# Minibinder substitutions against UPF0102 protein EDC57_2342

Target, UPF0102 protein EDC57_2342 from Pseudomonadota: MRGGDAAGRGRMGEEAALAHLRGHGLRLIARNHRCRAGEIDLVMAEGEVVVFVEVRLRRRSDYGSALESVDARKQRRIAEAARHFLAGHPELARRPARFDVVAVEPSAGGLACRWIRDAFRC

Starting minibinder, 70 residues: LLSVEEMERVAERSVEELAALTPDPARYAEDWFEGLYRRLLSAGKVSEAQKPALKFQFLGALEDYEEAQR

Co-folded model of the target and the binder:
Amino acid sequence: MRGGDAAGRGRMGEEAALAHLRGHGLRLIARNHRCRAGEIDLVMAEGEVVVFVEVRLRRRSDYGSALESVDARKQRRIAEAARHFLAGHPELARRPARFDVVAVEPSAGGLACRWIRDAFRC
Amino acid sequence: LLSVEEMERVAERSVEELAALTPDPARYAEDWFEGLYRRLLSAGKVSEAQKPALKFQFLGALEDYEEAQR
């Protein structure tokens, strides 16, 4: 079993991202949705919009600010997981959807989130 | 108060100290981290608001240590 440390840091990042998005009025629909083709960290609602969220972690503050984009392979995996999610939730399938990224990093005041709305399209 | 960079260095040193005391630092990491945090808090080196940043750095340092053991 992987040590609790890796799961612990990942959990910290997801919880920080979730709290950040909730603080902006989004509501949690699901977390950690997985299928054979991919996974989604958070599924949120912003009004009528279904928001699929990728959470990115930075390990050190000396990295640049660039969690600039999710590469094309990762985008495809997230899109496949989103399609799988919507197939199981037909009440959401007619709603607008988008893909956001939340980058989580340490800061002097705790954990900081950089929320990138509409980070990529599929 | 410690900067993010200083917290990173403190966390790295703390993991090294823990690893010197046990072959399985992950098993004791939670209690060890709480001790580190309390000492730094008491010394005025970190605030309560900084605990998540310090923990994030500590868990990162522990991950680096465990990766190096493979």

The site on the target comprised a helix bearing Arg9 and Met12, the segment from Leu57 to Arg60, and the strands and loop from Val104 to Leu111. The binder met it mainly through helix 3, with some help from helix 1. All structures and binding effects were computed, not measured. Each variant was built on and compared with the current lead, the best design up to that point.

Variant 1. Binder Ala49 went to Val, Phe56 to Leu and Leu59 to Met. On the target, Ala49 had grazed Gly109 and Gly110, Phe56 had contacted Arg9, Leu57, Pro106 and Leu111, and Leu59 had touched Arg9. With these substitutions, the binder was predicted to be a looser partner, and they were dropped. No reliable pose emerged, though losing the aromatic ring may have contributed.

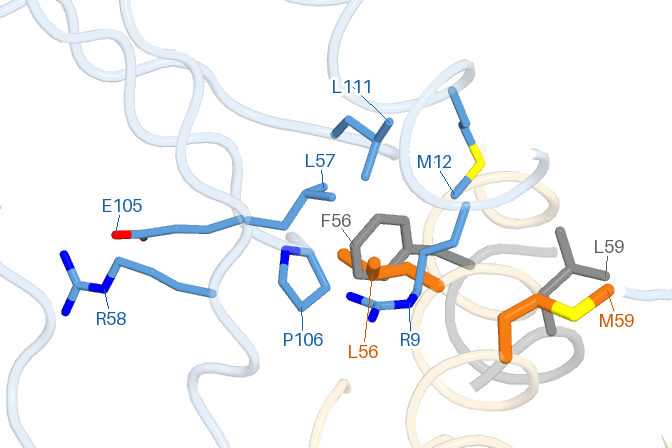
Phe56 to Leu and Leu59 to Met near target Arg9, Pro106 and Leu111, with old side chains gray, new ones orange and target residues blue. Each close-up shows one of several predicted models, with close polar atoms joined by dashes; the text counts only contacts that most of the models share.

Variant 2. Binder Phe56, lying against target Arg9, Leu57, Pro106 and Leu111, went to Tyr. The computed verdict was improved binding, and this became the current lead. Tyr56 kept those contacts, reached target Arg58 and Arg59, and hydrogen-bonded to Arg9 and the backbones of Arg58 and Val104. The added hydroxyl probably anchored the ring, outweighing binder Glu63's lost contacts with target Asp5 and Ala6.

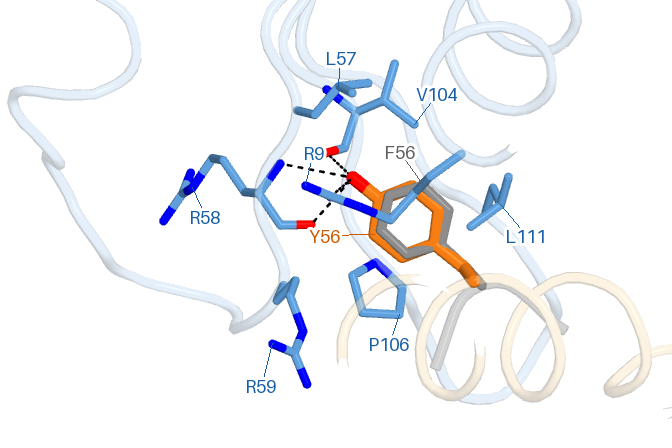
Phe56 to Tyr among target Arg9, Arg58, Val104 and Pro106.

Variant 3. Binder Ala49, at the edge of target Gly109 and Gly110, went to Gln, and Gly60, whose backbone hydrogen-bonded to target Arg59, went to Ala. Predicted binding was enhanced, and both were kept. Gln49 rested on target Gly109 and Ala60 on Arg9 and Arg59, although binder Glu8 lost a salt bridge to target Arg59. Added packing and alanine's preference for helices may have helped, but neither substitution was tested alone.

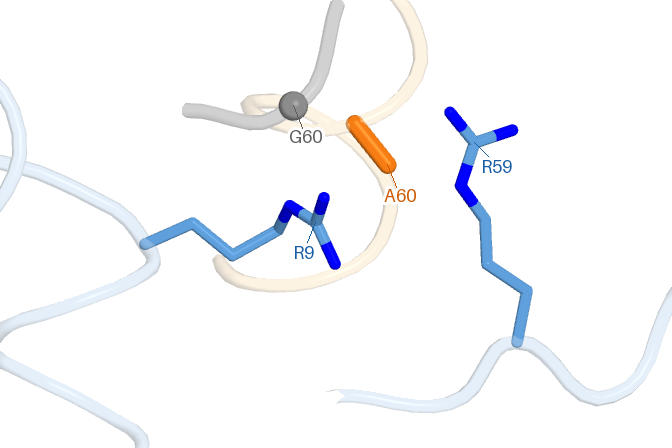
Gly60 to Ala beside target Arg9 and Arg59.

Variant 4. Binder Val4, which touched target Pro106 and Ser107 from helix 1, went to Leu, and Tyr56, hydrogen-bonded to target Arg9, Arg58 and Val104, went to Met. The pair sharply lowered predicted affinity and was discarded. The binder could not be placed reliably, possibly because methionine lacks both the ring and the hydroxyl.

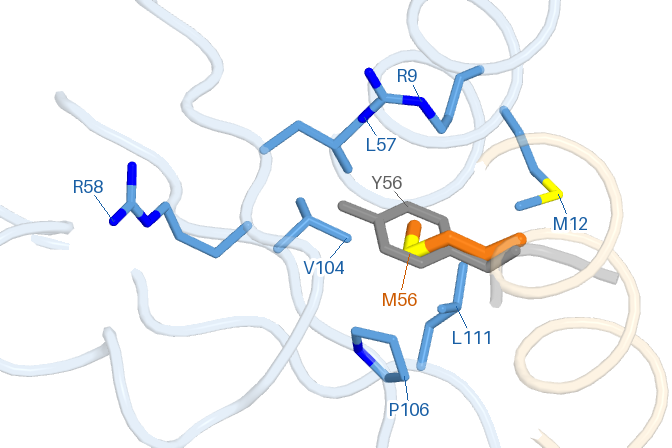
Tyr56 to Met among target Arg9, Arg58, Val104 and Leu111.

Variant 5. Binder Ala60, against target Arg9 and Arg59, went to Thr, and Glu63, salt-bridged to target Arg9, went to Pro. The modelled result was a far looser partner with no dependable pose, so the current lead stood. Proline removed the charge, and both it and the branched threonine could have destabilized helix 3.

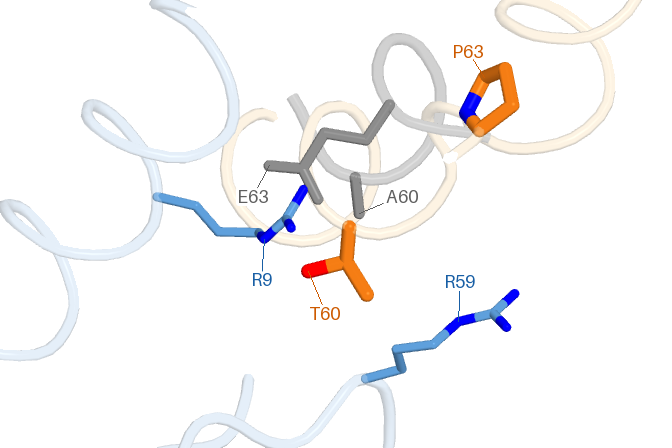
Ala60 to Thr and Glu63 to Pro near target Arg9 and Arg59.

Variant 6. Binder Ala60, in contact with target Arg9 and Arg59, went to Gln. The verdict was reduced predicted binding, and alanine stayed. Gln60 nevertheless kept both contacts and hydrogen-bonded to Arg9, while binder Glu12 gained a salt bridge to target Arg60. The contacts did not explain the loss; confining a long, flexible side chain may have carried a cost.

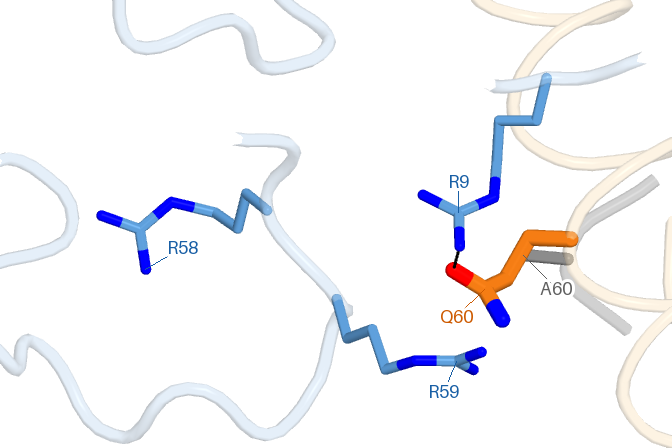
Ala60 to Gln beside target Arg9, Arg58 and Arg59.

Variant 7. Binder Gln49, resting on target Gly109, went back to Ala, and Tyr56, bonded to target Arg9, Arg58 and Val104, went to Met. Computed binding was greatly diminished, and neither was kept. The pose was again uncertain. Met56, shared with variant 4, was the likelier cause, although the reversion could have contributed.

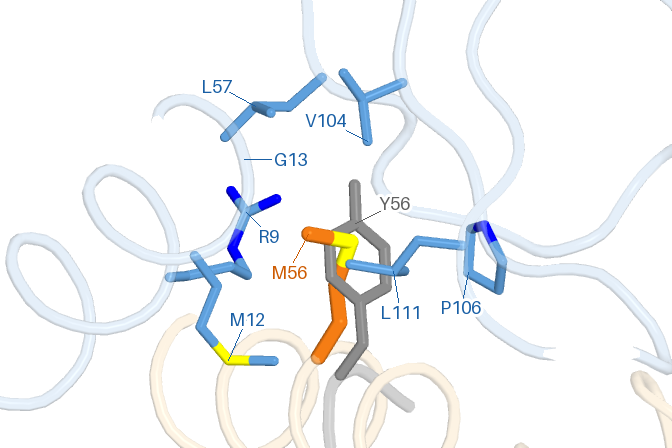
Tyr56 to Met near target Arg9, Met12, Val104 and Pro106.

Variant 8. Binder Gln49, on target Gly109, went to Ser, and Leu59, against target Gly8 and Arg9, went to Tyr. Together they lowered expected affinity steeply and were rejected. Ser49 only brushed Gly109 and Gly110, while Tyr59 kept Gly8 but lost Arg9. Serine was perhaps too short to cover the loop, and tyrosine too bulky to sit well against the target helix.

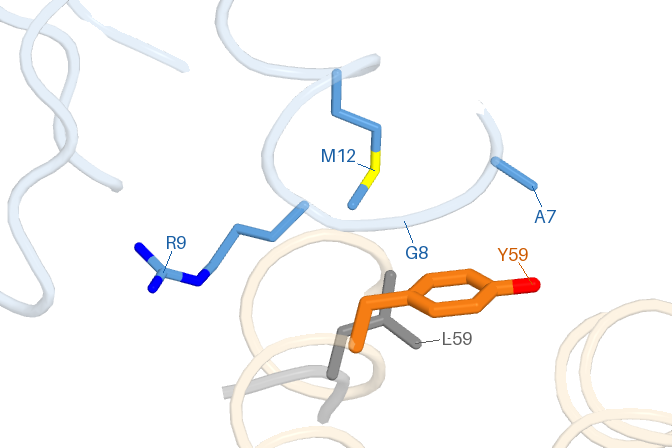
Leu59 to Tyr beside target Gly8, Arg9 and Met12.

Variant 9. Binder Leu41, in helix 2 with no stable target contact, went to Lys, and Gln50, by then only skimming target Ala108, went to Met. With both built in, the binder was predicted to be a tighter partner and became the current lead. Neither position gained contacts, although binder Ala53 settled against target Pro106. A small shift in seating was possible, but the cause remained unclear.

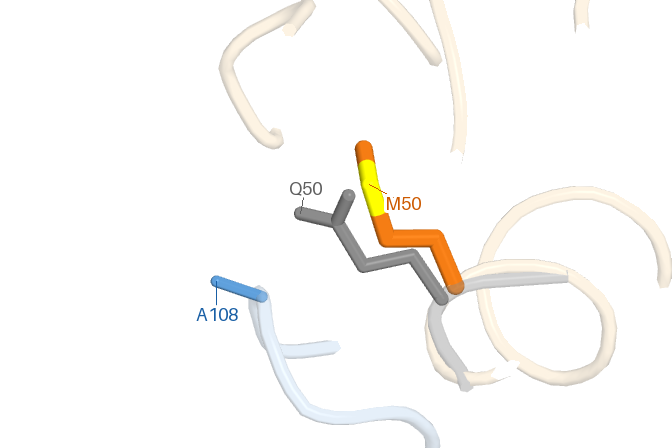
Gln50 to Met beside target Ala108.

Variant 10. Binder Leu59, on target Gly8 and Arg9, went to Gln, and Leu62, on target Asp5, went to Arg. The computed verdict was greatly reduced binding, and both leucines stayed. No trustworthy pose was found. The polar replacements probably weakened the nonpolar face that met the target helix.

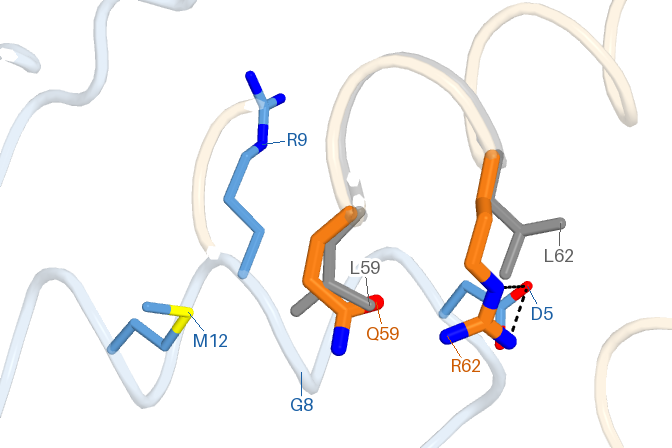
Leu59 to Gln and Leu62 to Arg near target Asp5, Gly8 and Arg9.

Variant 11. Binder Met50, in marginal contact with target Ala108, went to Tyr, and Leu59, against target Gly8 and Arg9, went to Gln. Predicted binding was severely diminished, and the current lead was retained. The pose was unresolved. As in variant 10, suspicion fell on Gln59, although it was never tested alone.

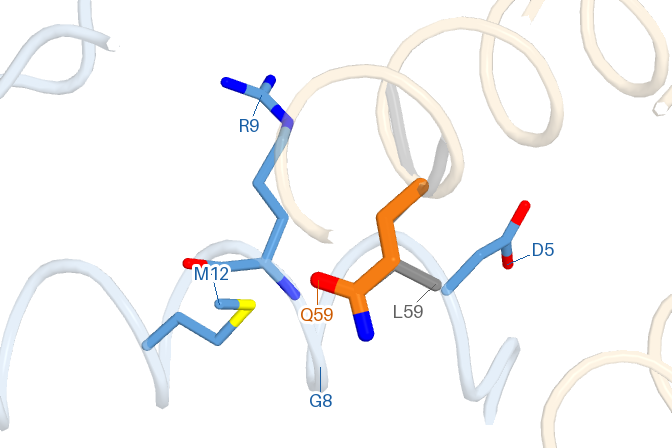
Leu59 to Gln, overlaid on the earlier design's pose, near target Gly8, Arg9 and Met12.

Variant 12. Binder Leu21 went to Ala, Asp31 to Glu and Gln57 to Leu. The first two, in helices 1 and 2, had no persistent target contact, while Gln57 touched target Pro106. The set raised predicted affinity and was carried forward. Binder Leu57 stayed on Pro106, and Tyr56 regained packing against target Arg58. Leucine plausibly suited the nonpolar proline ring better, though Ala21 and Glu31, still off the interface, may have helped the fold.

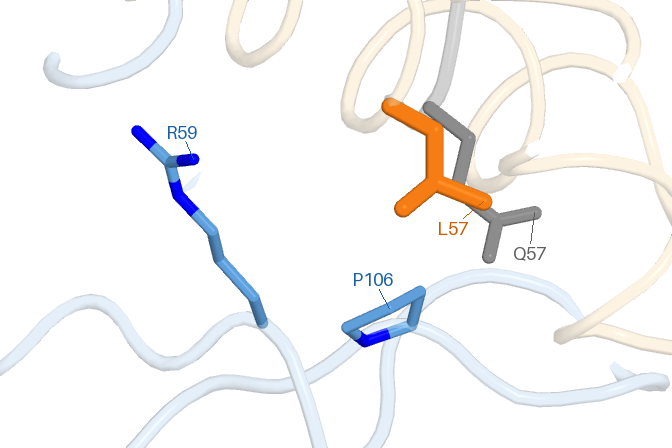
Binder Gln57 to Leu beside target Arg59 and Pro106.

Variant 13. Binder Lys55 went to Gly, Leu59 to Val and Glu63 to Arg. On the target, Lys55 had touched Met12, Leu59 had covered Gly8 and Arg9, and Glu63 had paired with Arg9. This binder was expected to be a much looser partner and was set aside. It had no reliable pose. Lost packing, a less stable helix and repulsion from target Arg9 were all plausible causes.

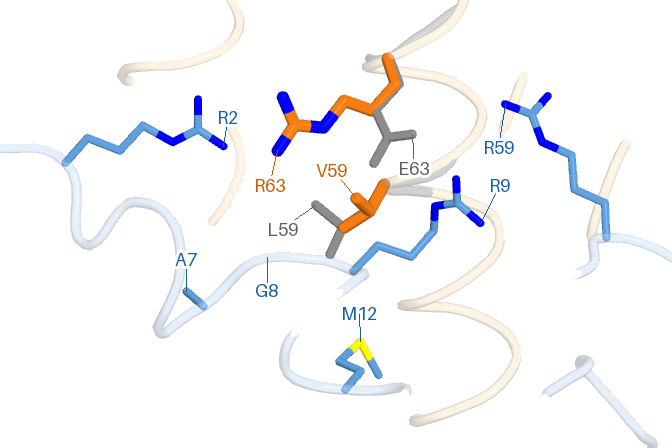
Leu59 to Val and Glu63 to Arg, overlaid on the earlier design's pose, near target Gly8, Arg9 and Met12.

Variant 14. Binder Tyr56 went to Glu. Besides making its hydrogen bonds, the tyrosine had nestled among target Met12, Leu57, Pro106 and Leu111. The verdict was far weaker predicted binding, and tyrosine stayed. No convincing pose remained. A carboxylate probably could not replace the ring in these largely nonpolar surroundings, even with target Arg9 nearby.

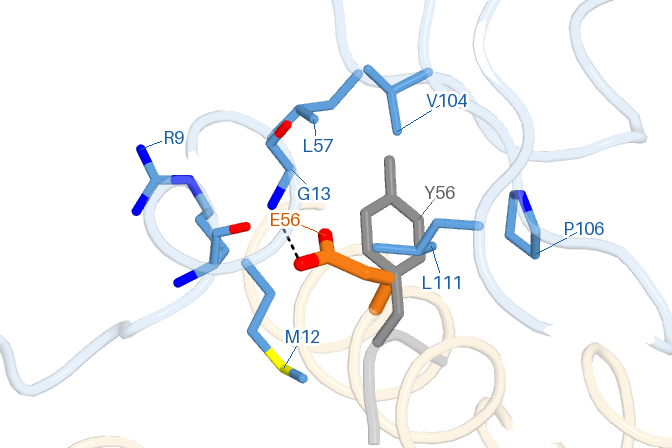
Tyr56 to Glu among target Arg9, Met12, Leu57 and Leu111.

Variant 15. Binder Val4, against target Pro106 and Ser107, went to Phe, and Leu59, against target Gly8 and Arg9, went to Ser. Modelled binding was greatly diminished, and both were dropped. With the pose uncertain, crowding by phenylalanine and lost packing from the small, polar serine remained only possible explanations.

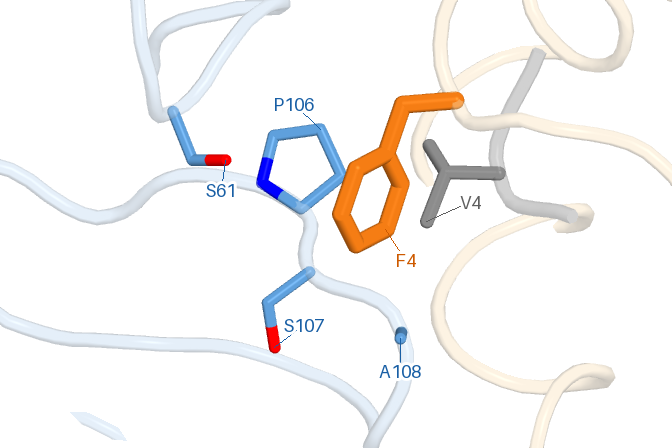
Val4 to Phe near target Pro106, Ser107 and Ala108.

Variant 16. Binder Lys55, on target Met12, went to Glu, and Tyr56, hydrogen-bonded to target Arg9, Arg58 and Val104, went to Met. The pair lowered predicted affinity and was not adopted. Glu55 still touched Met12, and Met56 lay against target Arg9, Met12, Pro106 and Leu111 without hydrogen bonds. That loss probably outweighed a new bond from binder Gln49 to the target Gly109 backbone and packing of binder Pro52 against target Leu111.

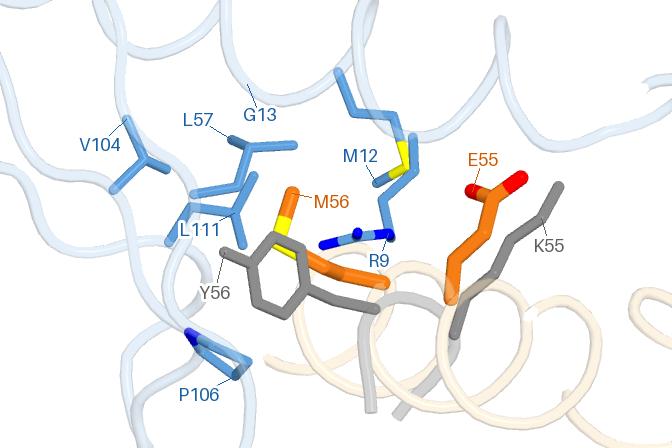
Tyr56 to Met and Lys55 to Glu near target Arg9, Met12, Pro106 and Leu111.

The best design was variant 12, with a confidently modelled interface and far better predicted binding than the start. It carried Leu21 to Ala, Asp31 to Glu, Leu41 to Lys, Ala49 to Gln, Gln50 to Met, Phe56 to Tyr, Gln57 to Leu and Gly60 to Ala.

Final sequence: LLSVEEMERVAERSVEELAAATPDPARYAEEWFEGLYRRLKSAGKVSEQMKPALKYLFLAALEDYEEAQR

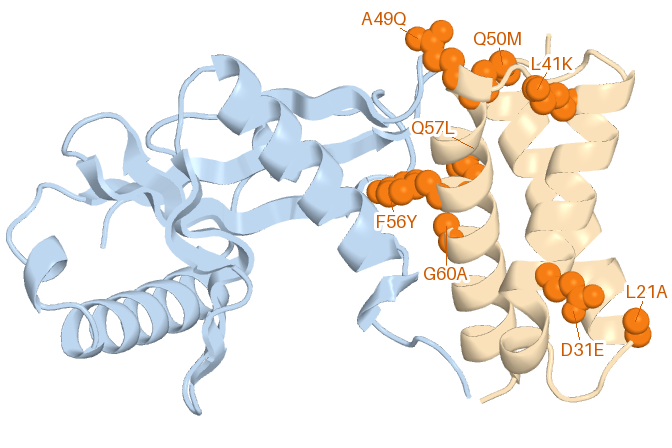
The final complex, with the target pale blue, the binder pale orange and side chains that differ from the start as orange spheres.

Against this target, the predictions favored an interface carried by helix 3 and centred on Tyr56, whose ring met a nonpolar patch while its hydroxyl could reach the target backbone. Phenylalanine did less well, and every variant with Leu, Met or Glu there lost ground. They also favored Leu59 against target Gly8 and Arg9, although its replacements always came with other substitutions, and a small alanine over glutamine at position 60.

Around this core, the favored design paired acidic Glu63, Asp64 and Glu8 with target Arg9, Arg59 and Arg60, respectively. Nonpolar binder Val4, Ala53 and Leu57 covered target Pro106, while Gln49 met target Gly109 and Lys55 met target Met12. The predictions argued most consistently against replacing Tyr56 or Leu59. On the weaker evidence of combined substitutions, they also discouraged larger residues at position 4 and proline or a positive charge at position 63.